# Editing a minibinder against an Mce-associated membrane protein

A tyrosine flanked by arginines sits on one helix of the target, an Mce-associated membrane protein from Mumia, beside a hydrophobic patch that extends onto neighbouring strands. A 63-residue minibinder was modelled against this site. All structures and effects on binding came from a prediction model, and none was measured.

Target: MTLIAWLLAVLGILQTADAAPWPERLAELDAARGRAFVQADASLLDRVYVAGSTERRADARLLRRYRDRDLELDQVRLEVRSVVVERRGDRTTVLRVVDRLAPVRVRSPGGRWTTLPADAPTERRVALRRTARGWRIAAIERLAG

Starting binder: MKTAKEVLIELLVESSPELEEKVDELEKLSIDEIFKEGAKYAKDGFAYQMIPAVIVAYQEENK

Co-folded model of the target and the binder:
């Protein structure tokens, strides 16, 4: 039972045109999100979020505040501990994700790097939507601890 | 000029609109207490960690 079930699940994933494993697809979105902050480029958030999302607007506002102060960021990276597919449809997928933000380093121009405190792992529900440009994050919900 | 506390509260409400109804209460707390209260509403670690970086930079700029 269990071995056959695993083989069928793997084969099913490999048989779809958009069948990249969800952890890898999430990592690509998370990397683009981190790059937006490191490069101070809010347009990169369009590779992360669906158009008009509340989450995109929140990230863009925070990024603008960093940019207005000429802050430099290093190593903006989410460390993922687990990804479980909670629900999958043709154009929507919901993941349960446990991750944390790796310690971020920040500095003012000419200053020393300061390492911010490490984040504790949290669980969240990430809703993804398929768009003409690929999968994008539509919503993020923190799950109660 | 906005204070570090005012900036923190603005960022928290932008990230978690349900905190707007608590702004008057939040303004009475210390920055540490506001941060701890707001962390209960963070949607993911990314947003949570980035808020302290803004506050540190803002405080440093106003020395």

Each design added binder edits to the parent, the best design up to that point.

## Helix 4 and the loop before it

Given Q49R, the model expected essentially unaltered binding. The binder's Q49 had rested on target L101 and D119 and hydrogen-bonded to the backbone of P117. Arginine kept the packing but traded the hydrogen bond for a salt bridge to D119, apparently an even exchange. The parent stayed.

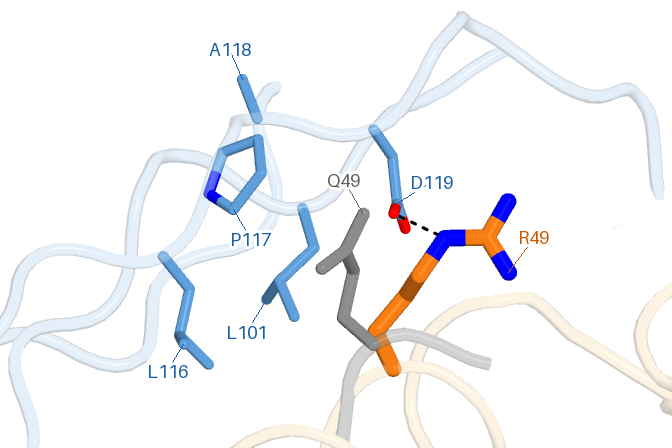
Q49R near target L101, P117 and D119, with the old side chain gray, the new one orange and target residues blue. In every panel, a dashed line is a polar contact in that particular model; some don't hold up in repeat predictions, and the text doesn't count them.

With K40R+D44E, the target was predicted to be held more weakly, and no reliable pose emerged. The binder's K40 had only grazed target R142, whereas its D44 had formed salt bridges with target R33 and R124. A longer acid may have fitted poorly between those arginines, though neither edit was tested separately.

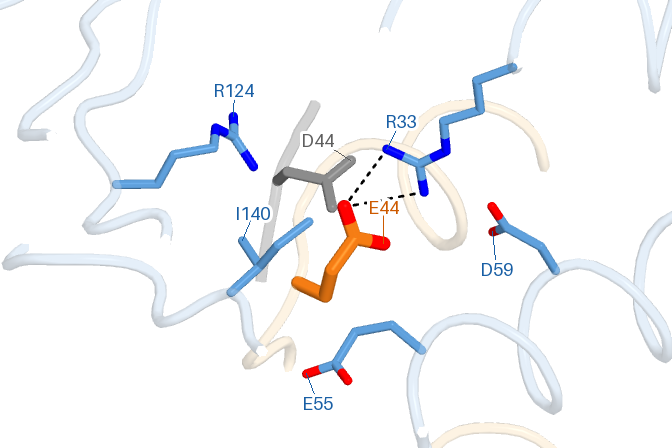
D44E with target R33, R124 and I140.

The E14G+K43E variant was likewise expected to bind less tightly than the parent, and could not be placed with confidence. Glycine removed a side chain that had leaned on target R61. The binder's K43 had paired with target E55, so reversing its charge plausibly turned attraction into repulsion.

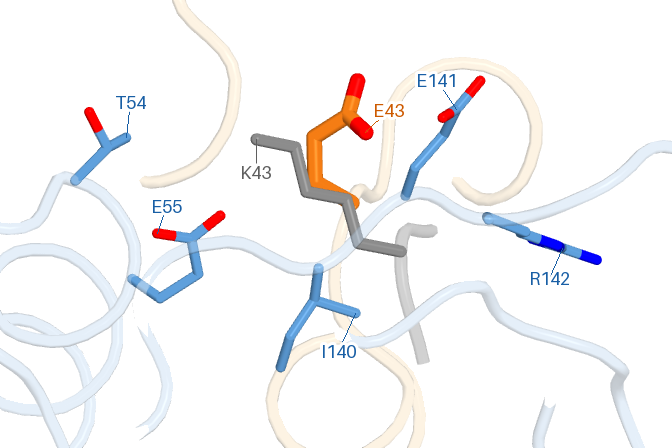
K43E with target E55, I140 and R142.

Introduced into the parent, K43L produced a predicted loss in binding, again without a dependable pose. Leucine might have replaced lysine's packing against target I140, but could not pair with E55. This single edit suggested that greasy bulk was no substitute for the charged side chain.

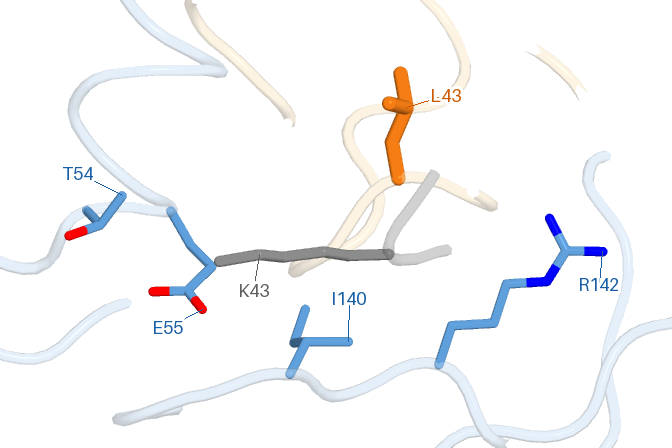
K43L laid onto the earlier design's pose, near target E55 and I140.

## The central methionine and its flanks

Given M50A, the model expected diminished binding and found no convincing complex. The binder's M50 had reached among target F37, L62, Y66 and L73. Alanine was probably too short to fill that hydrophobic hollow.

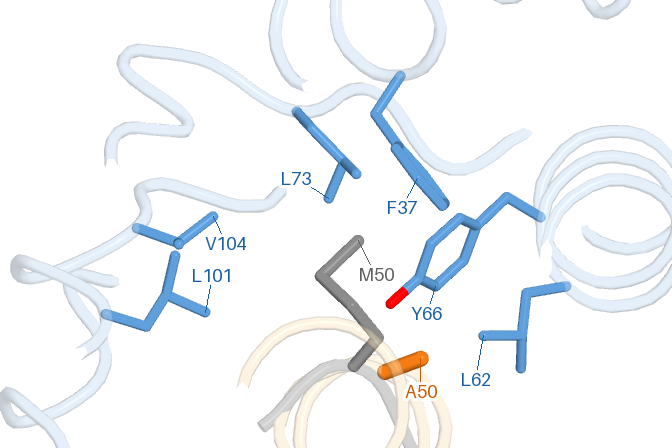
M50A with target F37, L62, Y66 and L73.

With L11D in place, the computed hold on the target was about as tight as before. On the binder's helix 1, leucine had lain against target L62 and R65, and aspartate instead formed salt bridges with R65 and R69. Lost packing and a lost hydrogen bond to target R124 may have offset that gain. The edit was not kept.

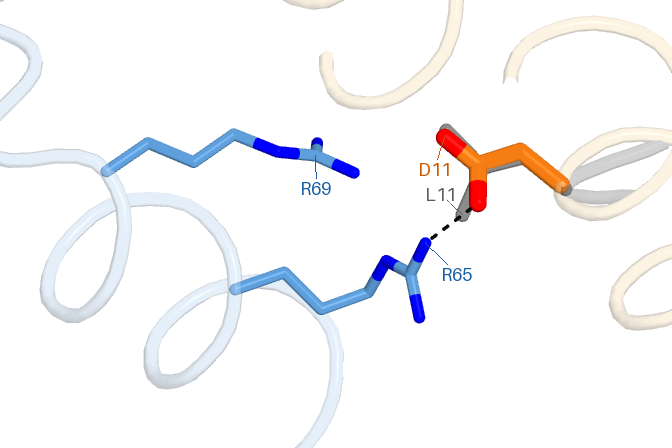
L11D near target R65 and R69, with the old binder laid onto the new pose.

The E14G+K43L variant was predicted to bind less tightly, with its pose unresolved. It removed the side chains that had met target R61 and E55. Since K43L had already done similar harm by itself, the result said little about E14G.

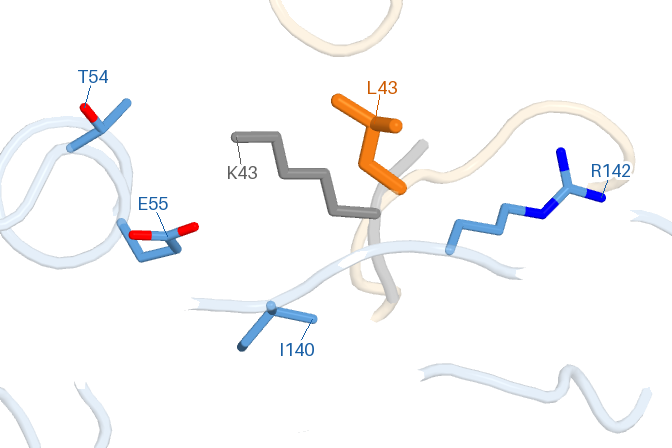
K43L with target T54, E55, I140 and R142.

## The strand-side rim and the hydrophobic pocket

Introduced into the parent, P52K produced a large gain in predicted binding. Proline had made no lasting contact with the target. Lysine laid its hydrocarbon stem on target L116 and formed a salt bridge with D119, while the binder's Q49 also reached L116. Lysine seemed well suited to this mixed greasy and acidic rim, and removing proline may also have steadied helix 4. This design became the parent.

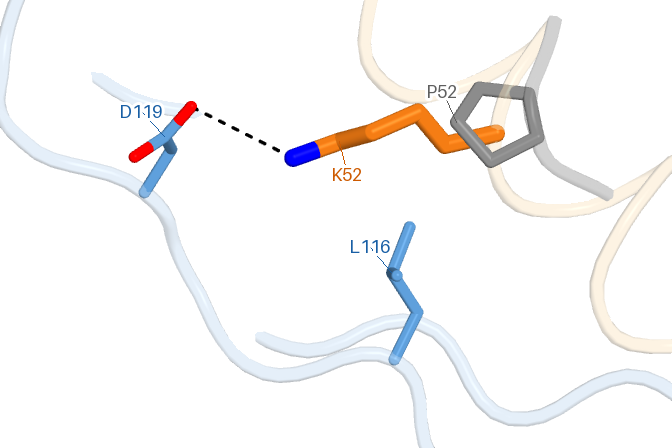
P52K with target L116 and D119.

Given E10W+F46M, the model expected greatly diminished binding. Tryptophan still touched target R65 but gave up glutamate's salt bridge to it. The binder's F46 had occupied a pocket lined by target R33, G34, F37, V76, L78 and L101, and methionine reached all but G34. Either edit could have been responsible.

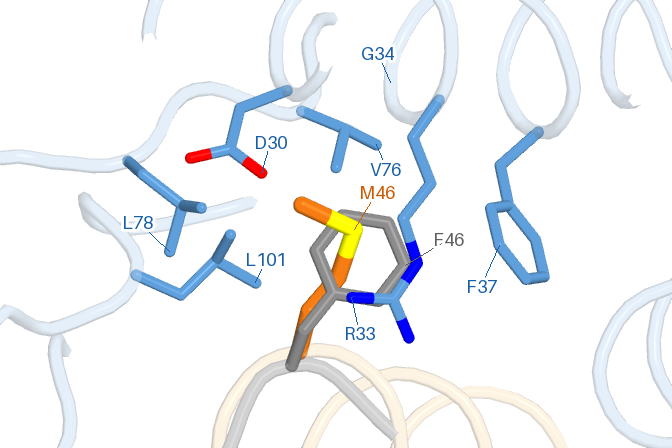
F46M, from E10W+F46M, among target R33, G34, F37, V76, L78 and L101.

With E14R+F46M, the predicted hold was also far weaker. In this parent, the binder's E14 had paired with target R65, whereas arginine brought a positive charge close to target R61. Methionine again missed G34. Its presence in both designs made F46M suspect, but each had also removed an acid facing the target's arginines. Both pairs were discarded.

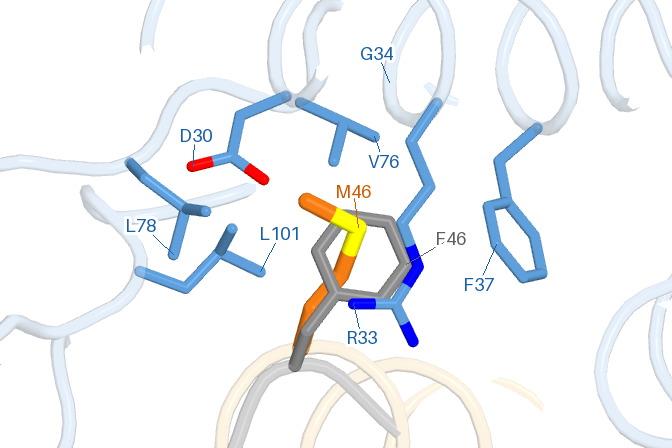
F46M, from E14R+F46M, with target G34, F37, L78 and L101.

## Helices 1 and 4 across the site

The L11I+S15Q variant was expected to bind more tightly than the parent. Isoleucine rested on target R65 as leucine had. Serine had made no stable contact, but the longer glutamine reached target A58 and hydrogen-bonded to its backbone. The binder's K43 also regained its salt bridge to target E55. Glutamine's reach offered a plausible explanation, although it was never isolated, and both edits were carried forward.

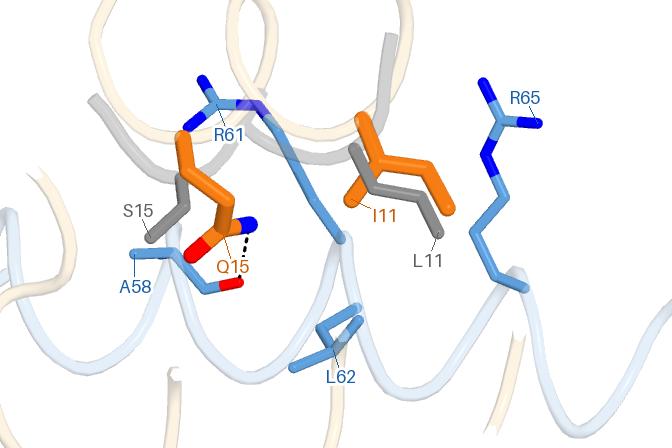
L11I+S15Q with target A58, R61, L62 and R65.

Introduced together, V54Q+A57L produced no net change in predicted binding. Glutamine stayed against target Y66 and added a backbone hydrogen bond involving R69, while leucine extended alanine's contacts with target L71 and V106 to R107. The binder's V56 lost touch with target T114, perhaps cancelling the benefit. The parent stayed.

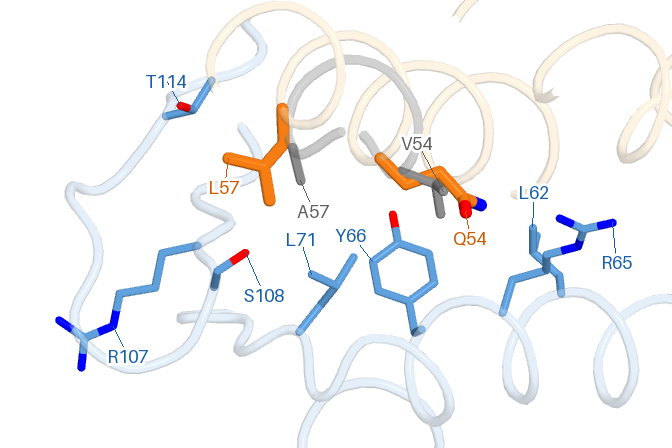
V54Q+A57L with target Y66, L71, R107 and T114.

Given F46Y+Q49Y, the model expected much the same binding. The binder's Y46 occupied the pocket and hydrogen-bonded to the backbone of target G34. Its Y49 spread over target L101, V104, L116, A118 and D119, but its K52 left L116 and its K43 lost the salt bridge to E55. New contacts seemed to have displaced old ones, and neither edit was kept.

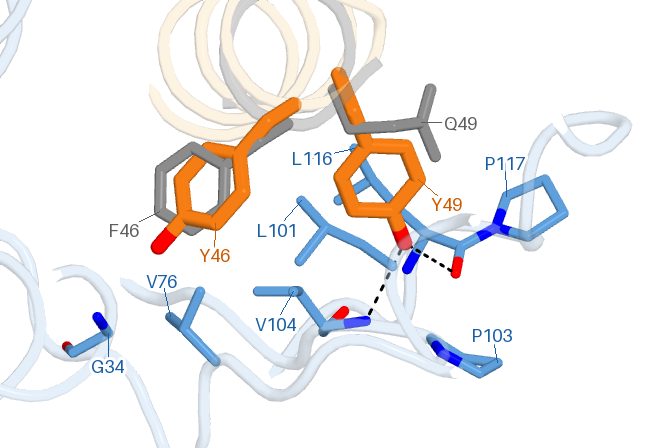
F46Y+Q49Y with target G34, L101, V104 and L116.

With I11T+Y48W, the target was predicted to be held about equally tightly. Threonine only brushed target L62 and R65, and tryptophan, like the tyrosine before it, scarcely met target D119. Neither position appeared to bear much load, and the parent was retained.

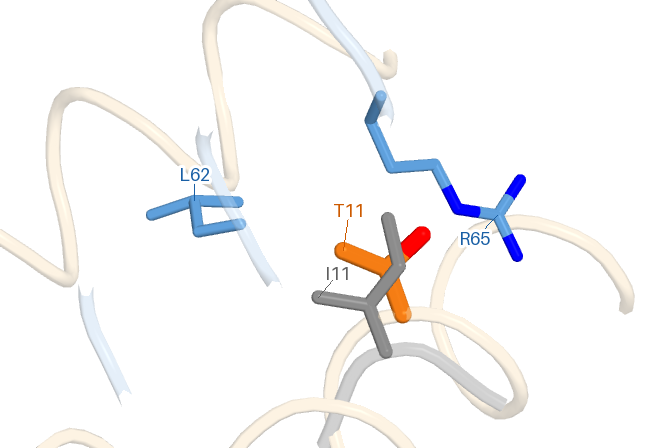
I11T with target L62 and R65.

The Y48I+V54Y variant was expected to bind more tightly than the parent. Isoleucine gave up position 48's faint contacts. At binder position 54, valine had touched only target Y66, whereas tyrosine lay against R65, Y66, R69 and L71, with a backbone hydrogen bond involving Y66. A broad ring suits arginine stems and aromatic neighbours, making V54Y the likelier contributor, though it was not tested alone. Both edits entered the parent.

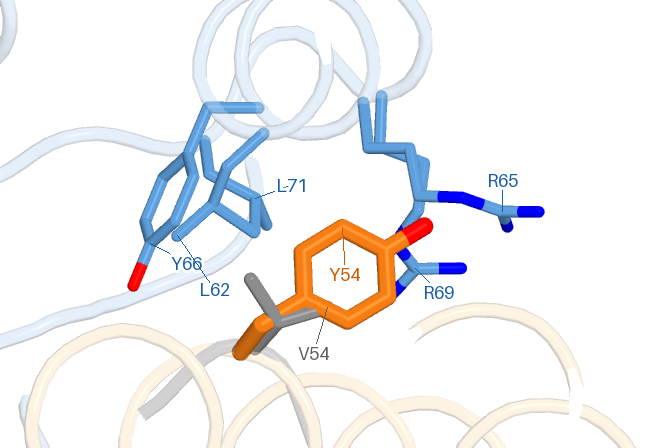
V54Y with target R65, Y66, R69 and L71.

## The pocket and its adjoining loop

Introduced into this parent, F46Y+K52R left predicted binding about where it was. Tyrosine added hydrogen bonds to the backbone of target R33 and G34. Arginine remained on target L116 but lacked lysine's salt bridge to D119. The changes may have balanced, and neither was adopted.

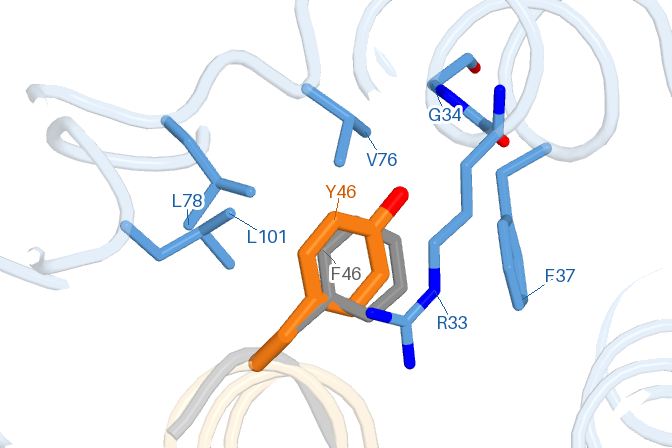
F46Y with target R33, G34, F37 and L101.

Given F35L+F46L, the model again expected little difference. Binder position 35 made no persistent target contact with either side chain. Leucine at position 46 lost target F37 but kept R33, V76, L78 and L101. The pocket therefore seemed not to require a ring, and the contacts did not explain why the methionine designs had fared so much worse. The parent stayed.

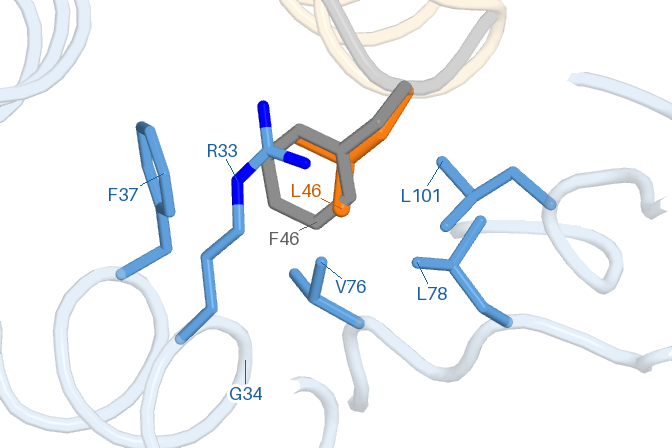
F46L with target R33, F37, V76, L78 and L101.

With D44G+G45Q, the computed hold was about equally tight. Glycine surrendered the salt bridges to target R33 and R124, while glutamine reached target R100 and T122 and hydrogen-bonded to the backbone of A120. Those contacts may have compensated, so aspartate was not indispensable in this setting. The pair was not kept.

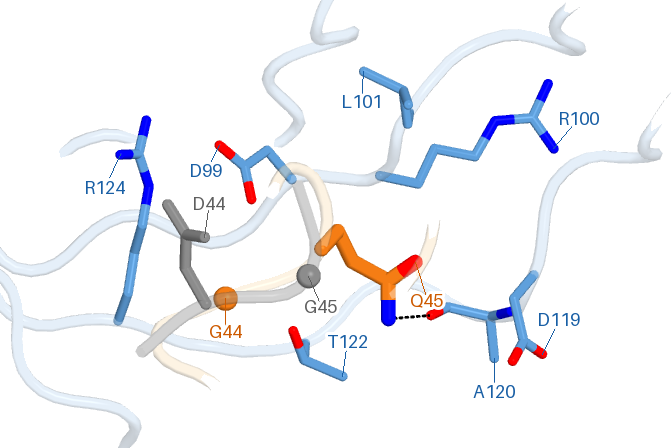
D44G+G45Q with target R100, A120, T122 and R124.

## The whole interface

The best design combined L11I+S15Q+Y48I+P52K+V54Y. It had a confidently modelled interface and far better predicted binding than the starting binder.

Final binder: MKTAKEVLIEILVEQSPELEEKVDELEKLSIDEIFKEGAKYAKDGFAIQMIKAYIVAYQEENK

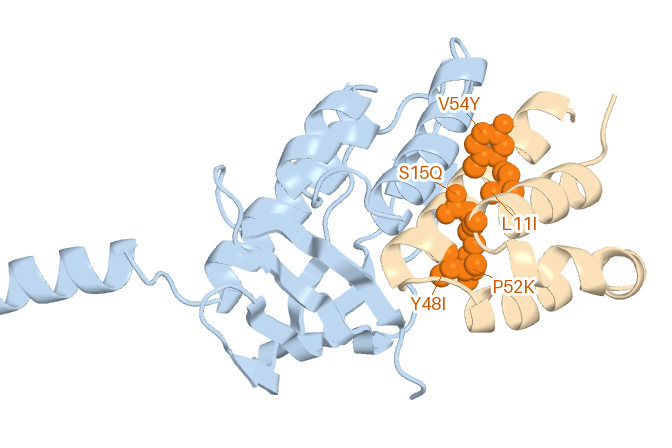
The final complex, with the target pale blue, the binder pale orange and side chains that differ from the start as orange spheres.

The predictions favored an interface centred on the binder's helix 4. Position 50 needed a long hydrophobic side chain against target F37, Y66 and L73, and the pocket at position 46 accepted phenylalanine, tyrosine or leucine. Lysine at binder position 52, spanning target L116 and D119, gave the clearest predicted gain. Tyrosine at 54, beside target Y66, and glutamine at 15, against target A58, each belonged to a favorable pair.

Around that core, the predictions favored keeping the binder's K43 and its acids E10 and E14, which faced target R65. Binder positions 11, 48 and 49 were more forgiving. The edits to avoid were M50A and K43L, each predicted to weaken binding by itself. K43E, F46M, K40R, D44E and the removal of either helix 1 acid also warranted caution, though they were seen only in pairs.